Mutating an antibody Fv against a bacterial thioredoxin-like protein

The surface this antibody covers on its target, a bacterial thioredoxin-like fold domain-containing protein, spans helix, strand and loop. One part is hydrophobic, built from an isoleucine and two methionines, while another presents positively charged lysine and arginine side chains.

Target sequence: MEIKVLGTGCPKCKALEKITREVVEESNLNATISKVEDIVEIMKFNVMTTPALVVDGKVVLKGRVPSNDELKEILTKKVFML

Starting design: VH: EVQLQESGPSLVKPSQTLSLTCSVTGDSITRDNYSWIRKFPGNKLEYMGYIEADGNAYYHPSLKSRISITRDTSKNQHYLQLSSVTTEDTATYYCANEGLQYWGEGTLVTVSA VL: DIVLTQSPATLSVTPGDSVSLSCRASQSVSGYLHWYQQKSHESPRLLIKYAIALDSGIPSRFSGSGSGTDFTLSINSVETEDFGMYFCQQNYSDLYTFGGGTKLEIK

This is the structural model for those sequences.
Amino acid sequence: MEIKVLGTGCPKCKALEKITREVVEESNLNATISKVEDIVEIMKFNVMTTPALVVDGKVVLKGRVPSNDELKEILTKKVFML
Amino acid sequence: EVQLQESGPSLVKPSQTLSLTCSVTGDSITRDNYSWIRKFPGNKLEYMGYIEADGNAYYHPSLKSRISITRDTSKNQHYLQLSSVTTEDTATYYCANEGLQYWGEGTLVTVSA
Amino acid sequence: DIVLTQSPATLSVTPGDSVSLSCRASQSVSGYLHWYQQKSHESPRLLIKYAIALDSGIPSRFSGSGSGTDFTLSINSVETEDFGMYFCQQNYSDLYTFGGGTKLEIK
């Protein structure tokens, strides 16, 4: 599982990165987490709101910071949505 | 792809509540955040507020006492309500996604006696 | 609130001219500045994302530059379909704001 946190260091962007790392650790997910801060790279995902969360190349969340429980559901439920 | 369409009355009397509907097709409204914007006579644009994919709404401070943005996920619609309108609320009202990438056609609402 | 000041308010040109439109922010918006075109009786259309990137389907005669507080939209060789209103918009802060617009009109 490859997770990218898009954003350029705004308070919400930092909060999303932090909670994403916490949820991955707490849930023992086999995931690689990276930040994408370069606007040129962010544009490749065609999102106009940050922060955004990209999981295996798919935008799953944008423009907000979820609760811990919601993020757990998003990261695990994506399997059920396939 | 994603298409938005505003609907509602084009004429509202002062002191009444302006109520508009944004109908979204081509995607679920639970996958994005959605906004209301208005353009006044004289071409000034005002971002009114937005509703997040989880249903929480956020408003421009100058409108906070009079505005409500809600949704019905089963109908795939957002709603704007603006209470206690005056002639200064005469504008073309647009819905859009929060990123302002997709806009509805807009609907002119005139507030007049 | 972050105030966006666009200048000039009106720009009268002949087709084929090249023009630049200015947008200045009251505080830094980093690269979170976007440009919109609005022709008469139409909805706003996204032109440029993140100050510099053309949206899909936008002609290459449009370009954007700047970061922080000072931004420019340039049109190389204006065409007749380019006349209309141009707005900048920031979403750096939670309260999104628009510039007052520049009207591009035929001379």
């Amino acid at each position: 599982m490859e997770i990218k946190v898009l954003g350029t260091g705004c308070p919400k962007c930092k909060a999303l990165e932090k909670i994403t790392r916490e949820v991955v650790e707490e849930s023992n997910l086999n995931a690689t987490i990276s930040k994408v801060e370069d606007i040129v790279e962010i544009m490749k995902f065609n999102v106009m709101t940050t922060p955004a969360l990209v999981v295996d190349g798919k935008v799953v969340l944008k423009g907000r910071v979820p609760s811990n429980d919601e993020l757990k559901e998003i990261l695990t439920k994506k399997v059920f949505m396939l | 792809e994603v298409q938005l369409q505003e609907s509602g009355p084009s004429l509202v009397k002062p002191s009444q509540t302006l109520s508009l509907t944004c109908s979204v097709t081509g995607d679920s409204i639970t996958r994005d955040n959605y906004s209301w914007i208005r353009k006044f006579p004289g071409n000034k644009l005002e971002y009114m507020g937005y509703i997040e994919a989880d249903g929480n709404a956020y408003y421009h401070p100058s409108l906070k006492s009079r505005i409500s943005i809600t949704r019905d996920t089963s109908k795939n619609q957002h709603y704007l309500q603006l209470s206690s309108v005056t002639t200064e609320d005469t504008a073309t009202y647009y819905c859009a996604n929060e990123g302002l990438q997709y806009w509805g056609e807009g609907t002119l609402v005139t507030v007049s006696a | 609130d972050i105030v966006l000041t666009q200048s000039p308010a009106t720009l009268s040109v002949t087709p084929g001219d090249s023009v630049s439109l200015s947008c200045r922010a009251s505080q830094s918006v980093s690269g979170y500045l976007h440009w919109y075109q609005q022709k008469s009786h139409e909805s706003p259309r996204l032109l440029i994302k993140y100050a510099i990137a053309l949206d899909s389907g936008i002609p290459s005669r449009f370009s954007g530059s700047g970061s922080g507080t000072d931004f420019t939209l340039s049109i190389n060789s204006v065409e007749t379909e380019d006349f209309g209103m141009y707005f900048c918009q920031q979403n750096y802060s939670d309260l999104y704001t628009f510039g007052g617009g520049t009207k591009l009109e035929i001379k």

Binder residues are marked VH or VL, unmarked residues belong to the target, and numbering runs sequentially along each chain rather than by an antibody scheme. All structures, and all judgements of stronger, weaker or unchanged binding, are computed rather than measured.

1. VL Tyr50, in CDR-L2, lies against Ile39, Met43 and Met48 and hydrogen-bonds to the Val47 backbone. How does the VL Y50V variant bind compared with the starting design? Prediction: It binds more weakly in the model and cannot be placed reliably. Valine is probably too short to cover this hydrophobic patch, and it has no hydroxyl for the hydrogen bond.

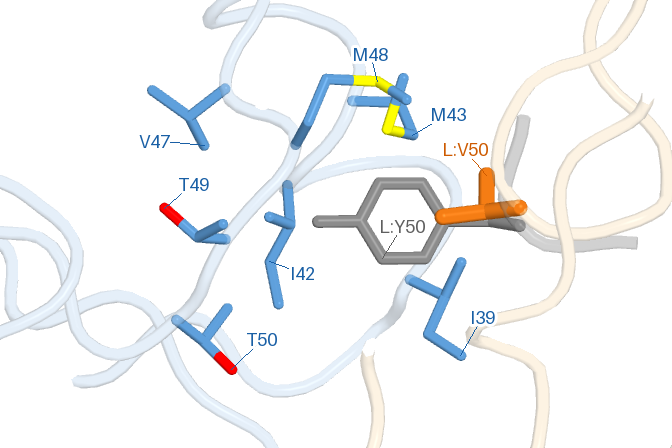
VL Y50V, with the old side chain gray, the new one orange, and target residues including Ile39, Met43 and Met48 blue. Dashes in these pictures mark polar contacts in a single prediction; the text counts only contacts that most of the models share.

2. VH Asp54 forms a salt bridge with Arg64, VL Tyr50 covers the hydrophobic patch, and VL Asp94 grazes Lys12. What does VH D54Y + VL Y50V + VL D94E do to complex formation? Prediction: Complex formation is disfavoured, with no dependable structure. VL Y50V is harmful alone and may suffice to explain this, though the salt bridge is also forfeited.

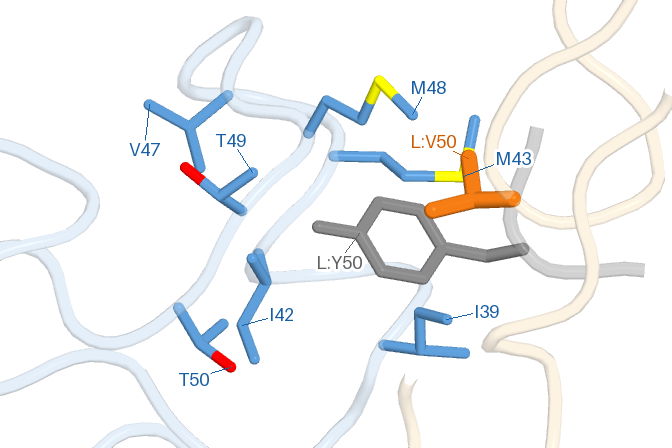
VL Y50V beside Ile39, Met43, Val47 and Met48.

3. VH Arg31 and VH Asn33 brush Lys62, the latter also Gly63 and Arg64. VH Glu52 rests on Arg64, and VL Tyr32 contacts Thr50 and hydrogen-bonds to Thr8. True or false: VH R31G + VH N33E + VH E52N + VL Y32H would outperform the starting design. Prediction: False, it would underperform, and its position is uncertain. Shorter side chains at VH 52 and VL 32 may lose their partners.

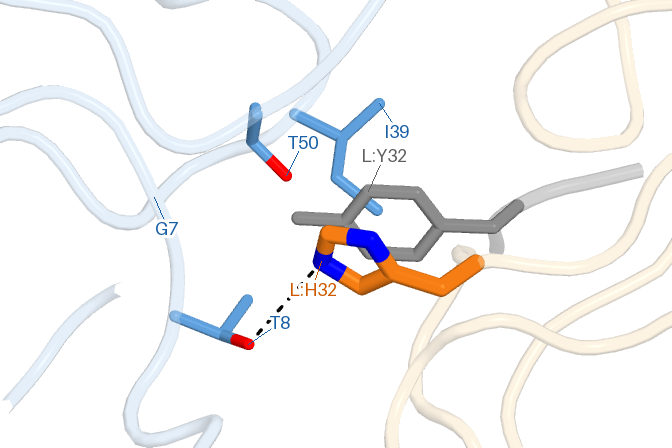
VL Y32H near Thr8, Ile39 and Thr50.

4. VH Asp32 and VH Asp54 form salt bridges with Lys62 and Arg64 respectively, while VL Tyr96 just reaches Thr49. Is VH D32S + VH D54Y + VL Y96L tolerated without loss of affinity? Prediction: No, computed affinity falls, and no clear binding mode emerges. Removing acids that face basic target residues is a plausible cause.

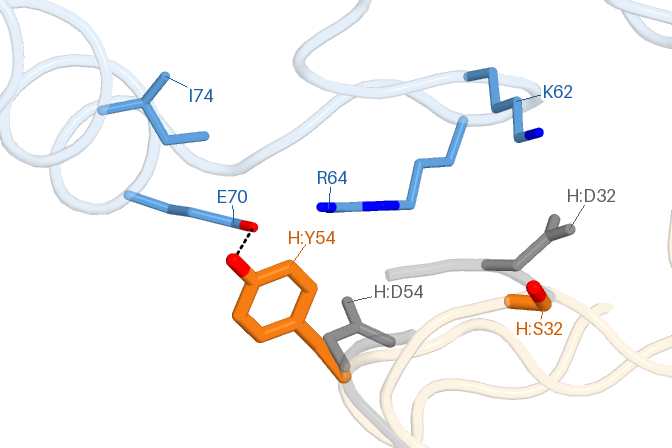
VH D54Y and VH D32S with Lys62 and Arg64.

5. VL Gly31 skims Ile39, framework residue VL Lys49 lies along Met48, and VL Asn91 hydrogen-bonds to the Met48 backbone. How does VL G31V + VL K49Y + VL N91L compare with the starting design? Prediction: Weaker binding is expected, with the new contacts unresolved. A leucine side chain cannot keep that hydrogen bond, and the added bulk may crowd the patch.

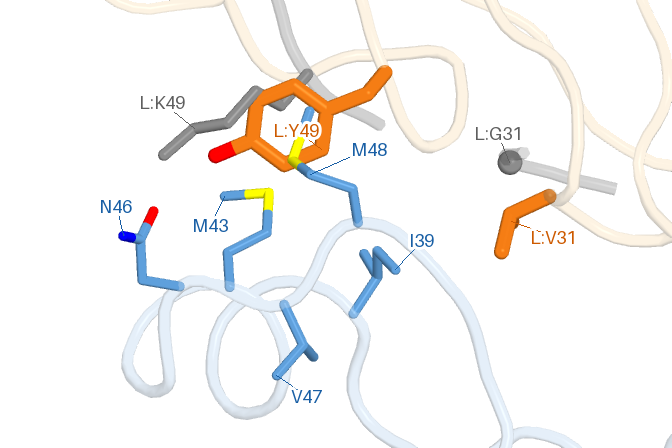
VL K49Y and VL G31V around Ile39, Met43 and Met48.

6. VH Glu98, in CDR-H3, sits against Thr49. What is the effect of VH E98Q on complex formation? Prediction: Complex formation is favoured, and this becomes the best design so far. VH Gln98 keeps the Thr49 contact, and VL Ile52 now meets Met43. Glutamine has nearly the shape of glutamate, so the gain likely comes from avoiding the cost of partly burying a charge.

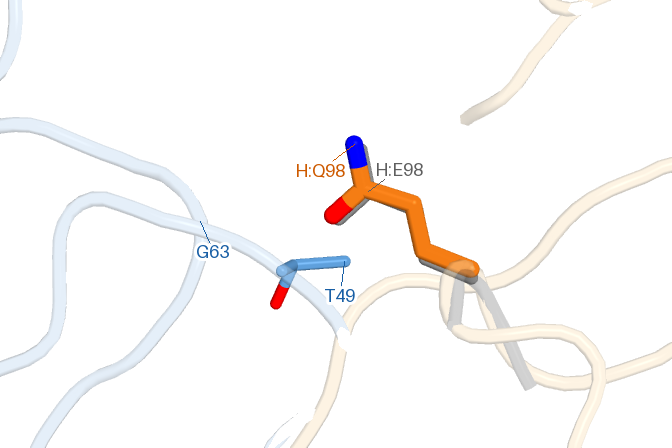
VH E98Q beside Thr49 and Gly63.

7. VH Gly99 lightly touches Met48 and Thr49. True or false: VH G99K would outperform the best design so far. Prediction: False, it would underperform by a wide margin, with no trustworthy placement. CDR-H3 may pass too close to the target here to fit a long side chain, or may need glycine's backbone freedom.

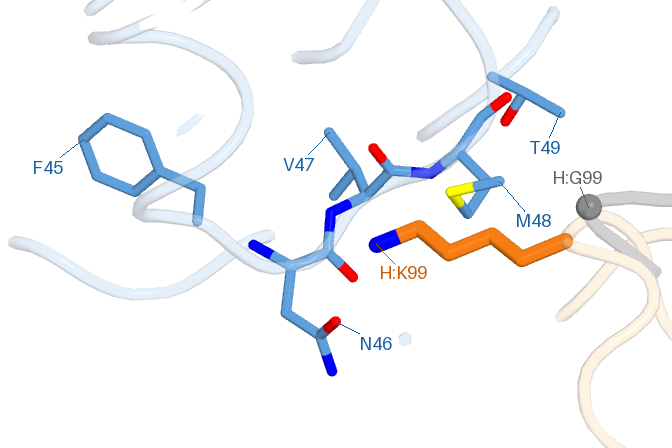
VH G99K laid onto the earlier design's pose, near Val47, Met48 and Thr49.

8. VH Arg31 has only glancing contact with Lys62, Phe80 and Leu82, VL Ile52 rests on Met43, and VL Tyr96 grazes Thr49. Is VH R31I + VL I52D + VL Y96H tolerated without loss of affinity? Prediction: Yes, modelled affinity even improves, and all three mutations are carried forward. VH Ile31 nestles against Val60 and makes a backbone-to-backbone hydrogen bond with Lys62, while neither new VL residue keeps a steady contact. The VH Gly99 backbone now hydrogen-bonds to Thr49, and VH Gln101 and VH Tyr102 to Asn46. Hydrogen bonds from VH Asn33 to the Lys62 backbone and from VH Tyr50 to Lys12 disappear, as does VL Tyr32's packing against Thr8. Isoleucine plausibly suits this strand better than a positive charge beside Lys62, but it is not tested alone.

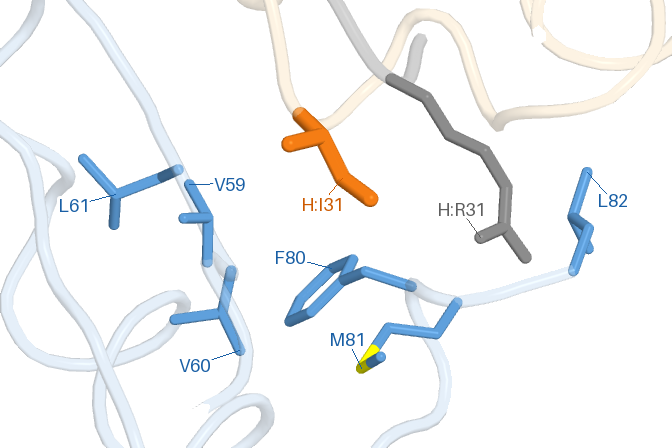
VH R31I with Val59, Val60, Leu61 and Phe80.

9. VH Asp32 pairs with Lys62, VH Ala53 lies against Arg64, and VL Tyr32 now only brushes Thr8. How does VH D32N + VH A53G + VL Y32K bind compared with the best design so far? Prediction: It is expected to bind far more weakly, in no well-defined orientation. Losing the salt bridge and the alanine methyl could loosen the hold on the basic patch.

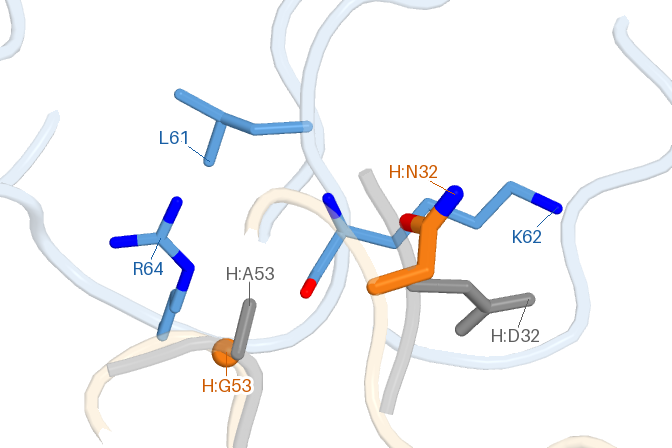
VH D32N and VH A53G overlaid on the earlier pose, with Lys62 and Arg64.

10. VH Ala53, in CDR-H2, contacts Arg64. How does VH A53E affect complex formation? Prediction: Complex formation is strongly disfavoured, even though VH Glu53 keeps that contact and adds a salt bridge to Arg64. VH Ile31 gains contact with Val59 and VH Tyr50 bonds to Lys12 again, while VH Asn33 shifts its hydrogen bond from the backbone of Gly63 to that of Lys62. However, Lys62 loses its backbone bond with VH Ile31 and its packing with VH Asp32. The larger residue seems to disturb CDR-H1, at a cost the salt bridge cannot repay.

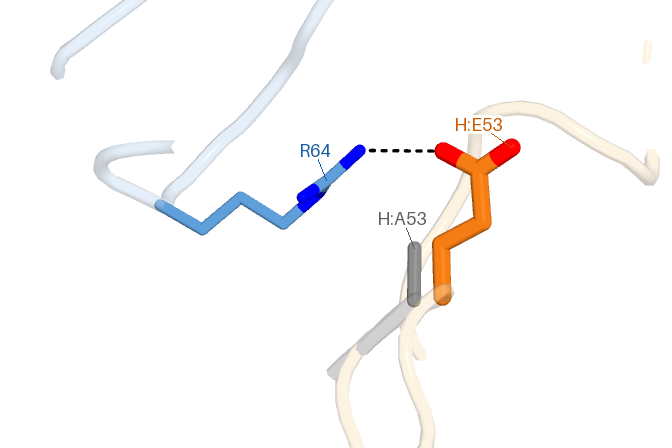
VH A53E beside Arg64.

11. VH Ser28 has no lasting contact, VH Asp32 pairs with Lys62, VH Asp54 now just grazes Arg64, and VH Gln98 meets Thr49. True or false: VH S28Y + VH D32W + VH D54K + VH Q98T would beat the best design so far. Prediction: False, it would fall far behind, with no credible arrangement. Removing acids and adding a lysine probably clashes with the positive charge of this surface.

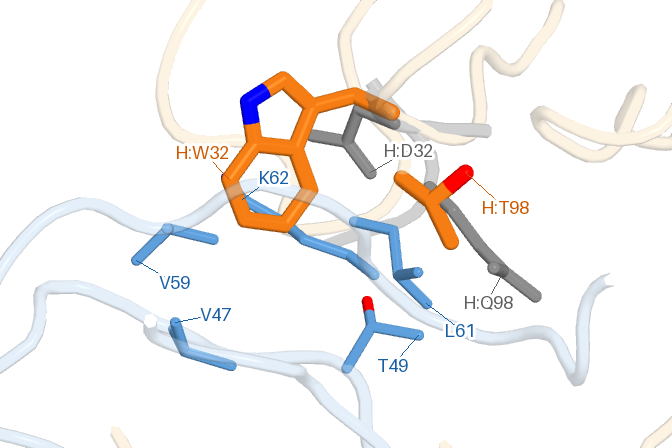
VH D32W and VH Q98T superimposed on the earlier pose, with Thr49 and Lys62.

12. VH Glu52 forms a salt bridge with Lys12 and leans on Arg64, which VH Asp54 skims, and VH Gln98 contacts Thr49. Does VH E52N + VH D54P + VH Q98I preserve affinity? Prediction: No, computed affinity drops sharply, and the geometry is unsettled. The lost Lys12 salt bridge may contribute, as may a proline restricting CDR-H2.

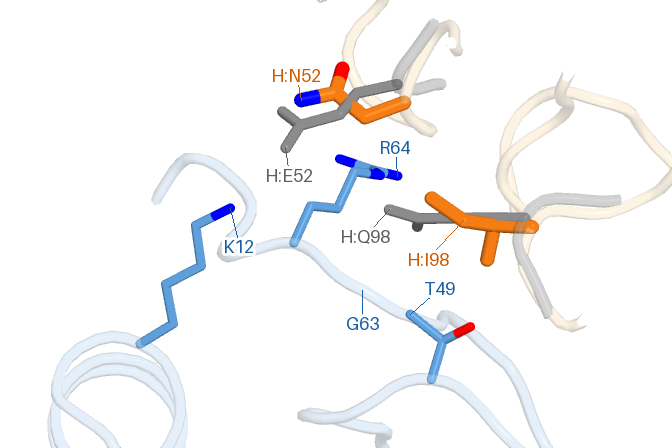
VH Q98I and VH E52N set on the earlier pose, with Lys12, Thr49 and Arg64.

13. VH Asn33 hydrogen-bonds to the Gly63 backbone, VH Ala53 abuts Arg64, and VL Asn91 only just meets Met48. How does VH N33Y + VH A53V + VL N91D compare with the best design so far? Prediction: Modelled binding is much weaker, and new contacts cannot be assigned. Larger residues may crowd the Gly63 loop, and an acid may be ill suited beside Met48.

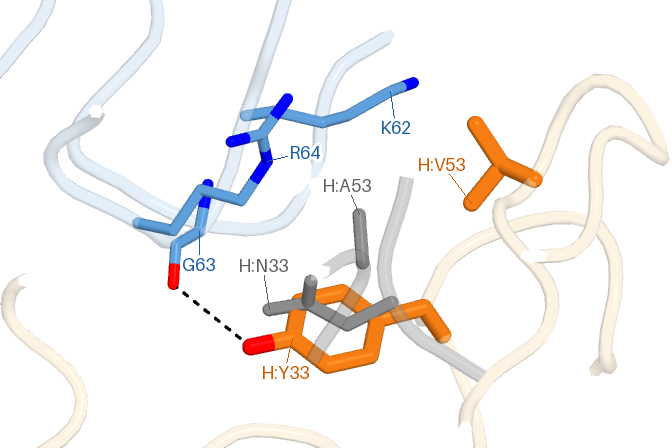
VH N33Y and VH A53V with Lys62, Gly63 and Arg64.

14. VH Glu52 engages both Lys12 and Arg64. What does VH E52W alone do to complex formation? Prediction: Complex formation is heavily disfavoured, leaving no reliable structure. Tryptophan removes the charge and adds bulk, and either change could be responsible at a site flanked by basic residues.

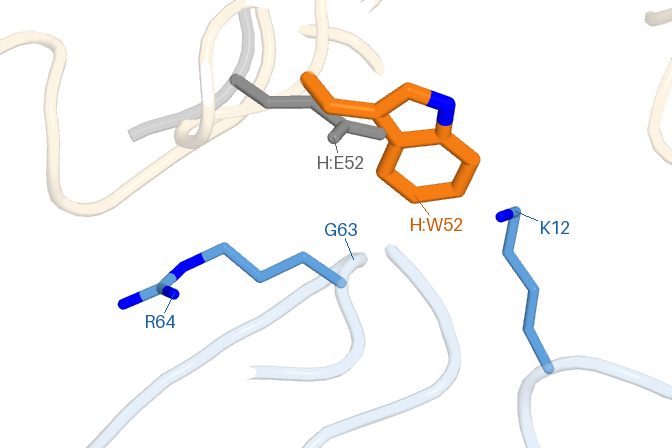
VH E52W with Lys12, Gly63 and Arg64.

15. VH Ser28 lacks a steady partner, the VH Gly99 backbone bonds to Thr49, and VL His34 and VL Lys49 flank Met48, the latter also reaching Met43. True or false: VH S28W + VH G99F + VL H34Y + VL K49I would outperform the best design so far. Prediction: False, it would do far worse, and its placement is doubtful. Crowding around Met48 and Thr49 is a likely cause, consistent with VH G99K.

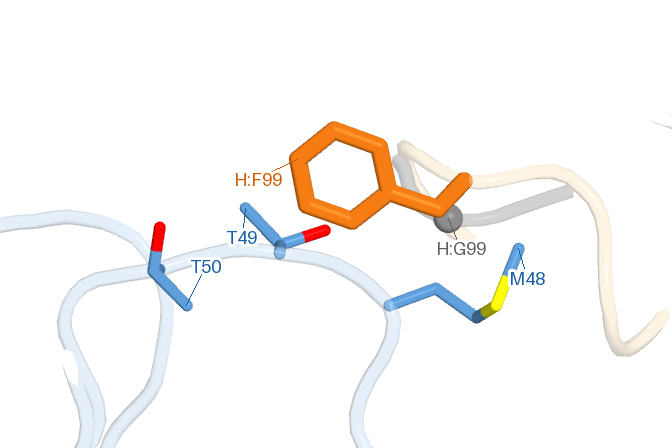
VH G99F laid onto the earlier pose, beside Met48, Thr49 and Thr50.

16. VL Ala53, in CDR-L2, rests on Met43. Is VL A53S tolerated without loss of affinity? Prediction: Yes, expected affinity is about the same, though the mutation is not carried forward. VL Ser53 also rests on Met43, suggesting that either small side chain serves.

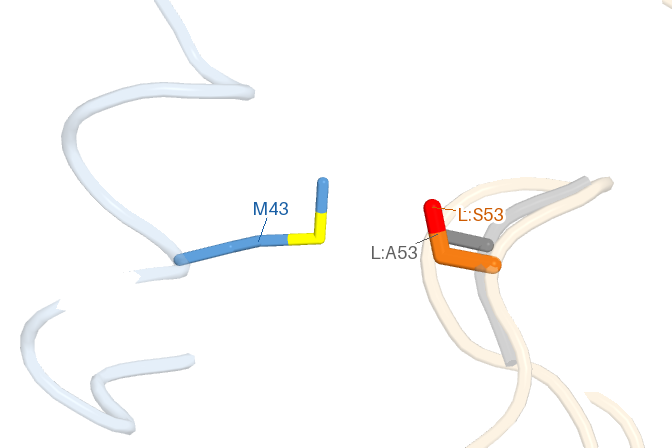
VL A53S beside Met43.

17. VH Tyr58, VL Ser30 and VL Tyr92 make no persistent contact, and VL Tyr32 grazes Thr8. How does VH Y58E + VL S30E + VL Y32S + VL Y92F bind compared with the best design so far? Prediction: It binds more tightly in the model, and all four mutations are kept. None of the new residues steadily touches the target, so the contacts do not explain the gain.

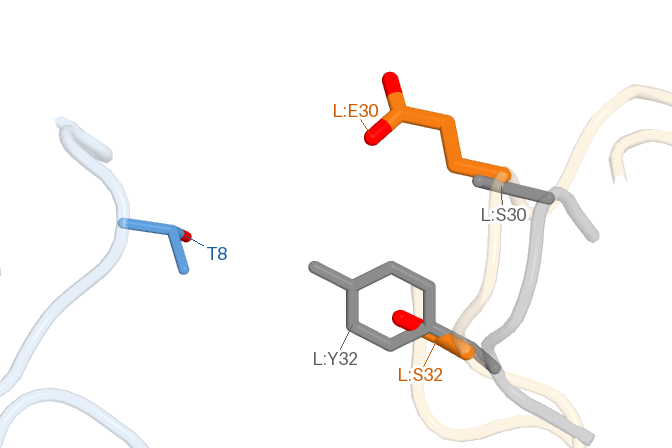
VL Y32S and VL S30E with Thr8.

18. VH Ile31 holds Val60 and the Lys62 backbone, VH Gln98 meets Thr49, and VH Glu58 and VL Ser32 have no regular partners. How does VH I31R + VH E58Y + VH Q98D + VL S32Y affect complex formation? Prediction: Complex formation is strongly disfavoured. VH Asp98 hydrogen-bonds to Thr49, VL Tyr32 engages Thr8, Ile39 and Thr50, and VL Tyr50 bonds to the Val47 backbone, while VH Tyr58 finds no partner. VH Asp54 regains its Arg64 salt bridge but nears the like-charged Glu70. Meanwhile VH Arg31 merely brushes Lys62, and hydrogen bonds are lost from VH Thr30 to Arg64, VH Gly99 to Thr49 and VH Gln101 to the Asn46 backbone. These losses, with the return of charge at VH 98, probably outweigh the gains.

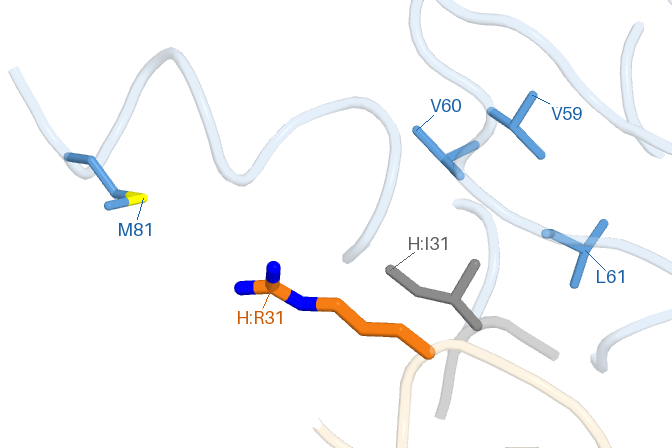
VH I31R with Val59, Val60 and Leu61.

The best design overall is variant 17, which carries VH R31I + VH Y58E + VH E98Q and VL S30E + VL Y32S + VL I52D + VL Y92F + VL Y96H. It is predicted to bind far better than the starting design, with moderate confidence in the modelled interface.

Final design: VH: EVQLQESGPSLVKPSQTLSLTCSVTGDSITIDNYSWIRKFPGNKLEYMGYIEADGNAEYHPSLKSRISITRDTSKNQHYLQLSSVTTEDTATYYCANQGLQYWGEGTLVTVSA VL: DIVLTQSPATLSVTPGDSVSLSCRASQSVEGSLHWYQQKSHESPRLLIKYADALDSGIPSRFSGSGSGTDFTLSINSVETEDFGMYFCQQNFSDLHTFGGGTKLEIK

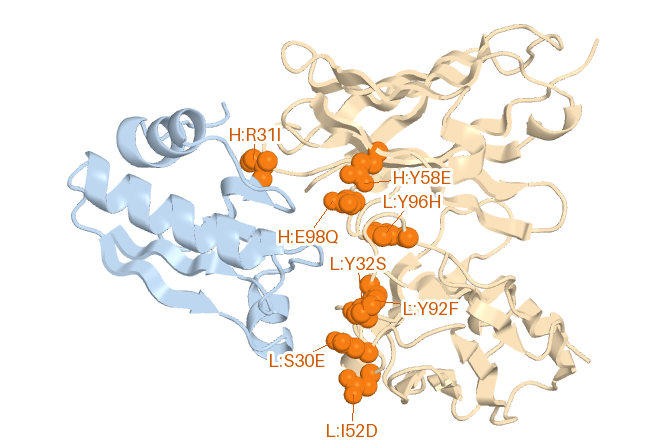
The whole final complex, with the target pale blue, the binder pale orange, and side chains that differ from the start as orange spheres.

On the hydrophobic side of this target, the predictions favour tyrosine at VL 50 across Ile39, Met43 and Met48, supported by VL His34, VL Lys49 and a small residue at VL 53. Along the adjoining loop they favour neutral glutamine at VH 98 and glycine at VH 99 against Thr49, with hydrogen bonds from VH Gln101 and VH Tyr102 to Asn46 and from VL Asn91 to the Met48 backbone.

On the basic side, they favour well-placed acids: VH Asp32 at Lys62, and VH Glu52 at Lys12 and Arg64, with VL Asp94 also pairing with Lys12. Hydrophobic VH Ile31 on Val60 and the CDR-H1 hydrogen bonds along Lys62 to Arg64 appear worth keeping, although the CDR-H1 residues are only ever mutated in combination.

The predictions argue against shrinking VL Tyr50, stripping those acids, charging VH 98, or enlarging VH 52, VH 53 or VH 99. Even a new salt bridge appears to be a poor trade when it comes at the expense of close backbone contact with the target.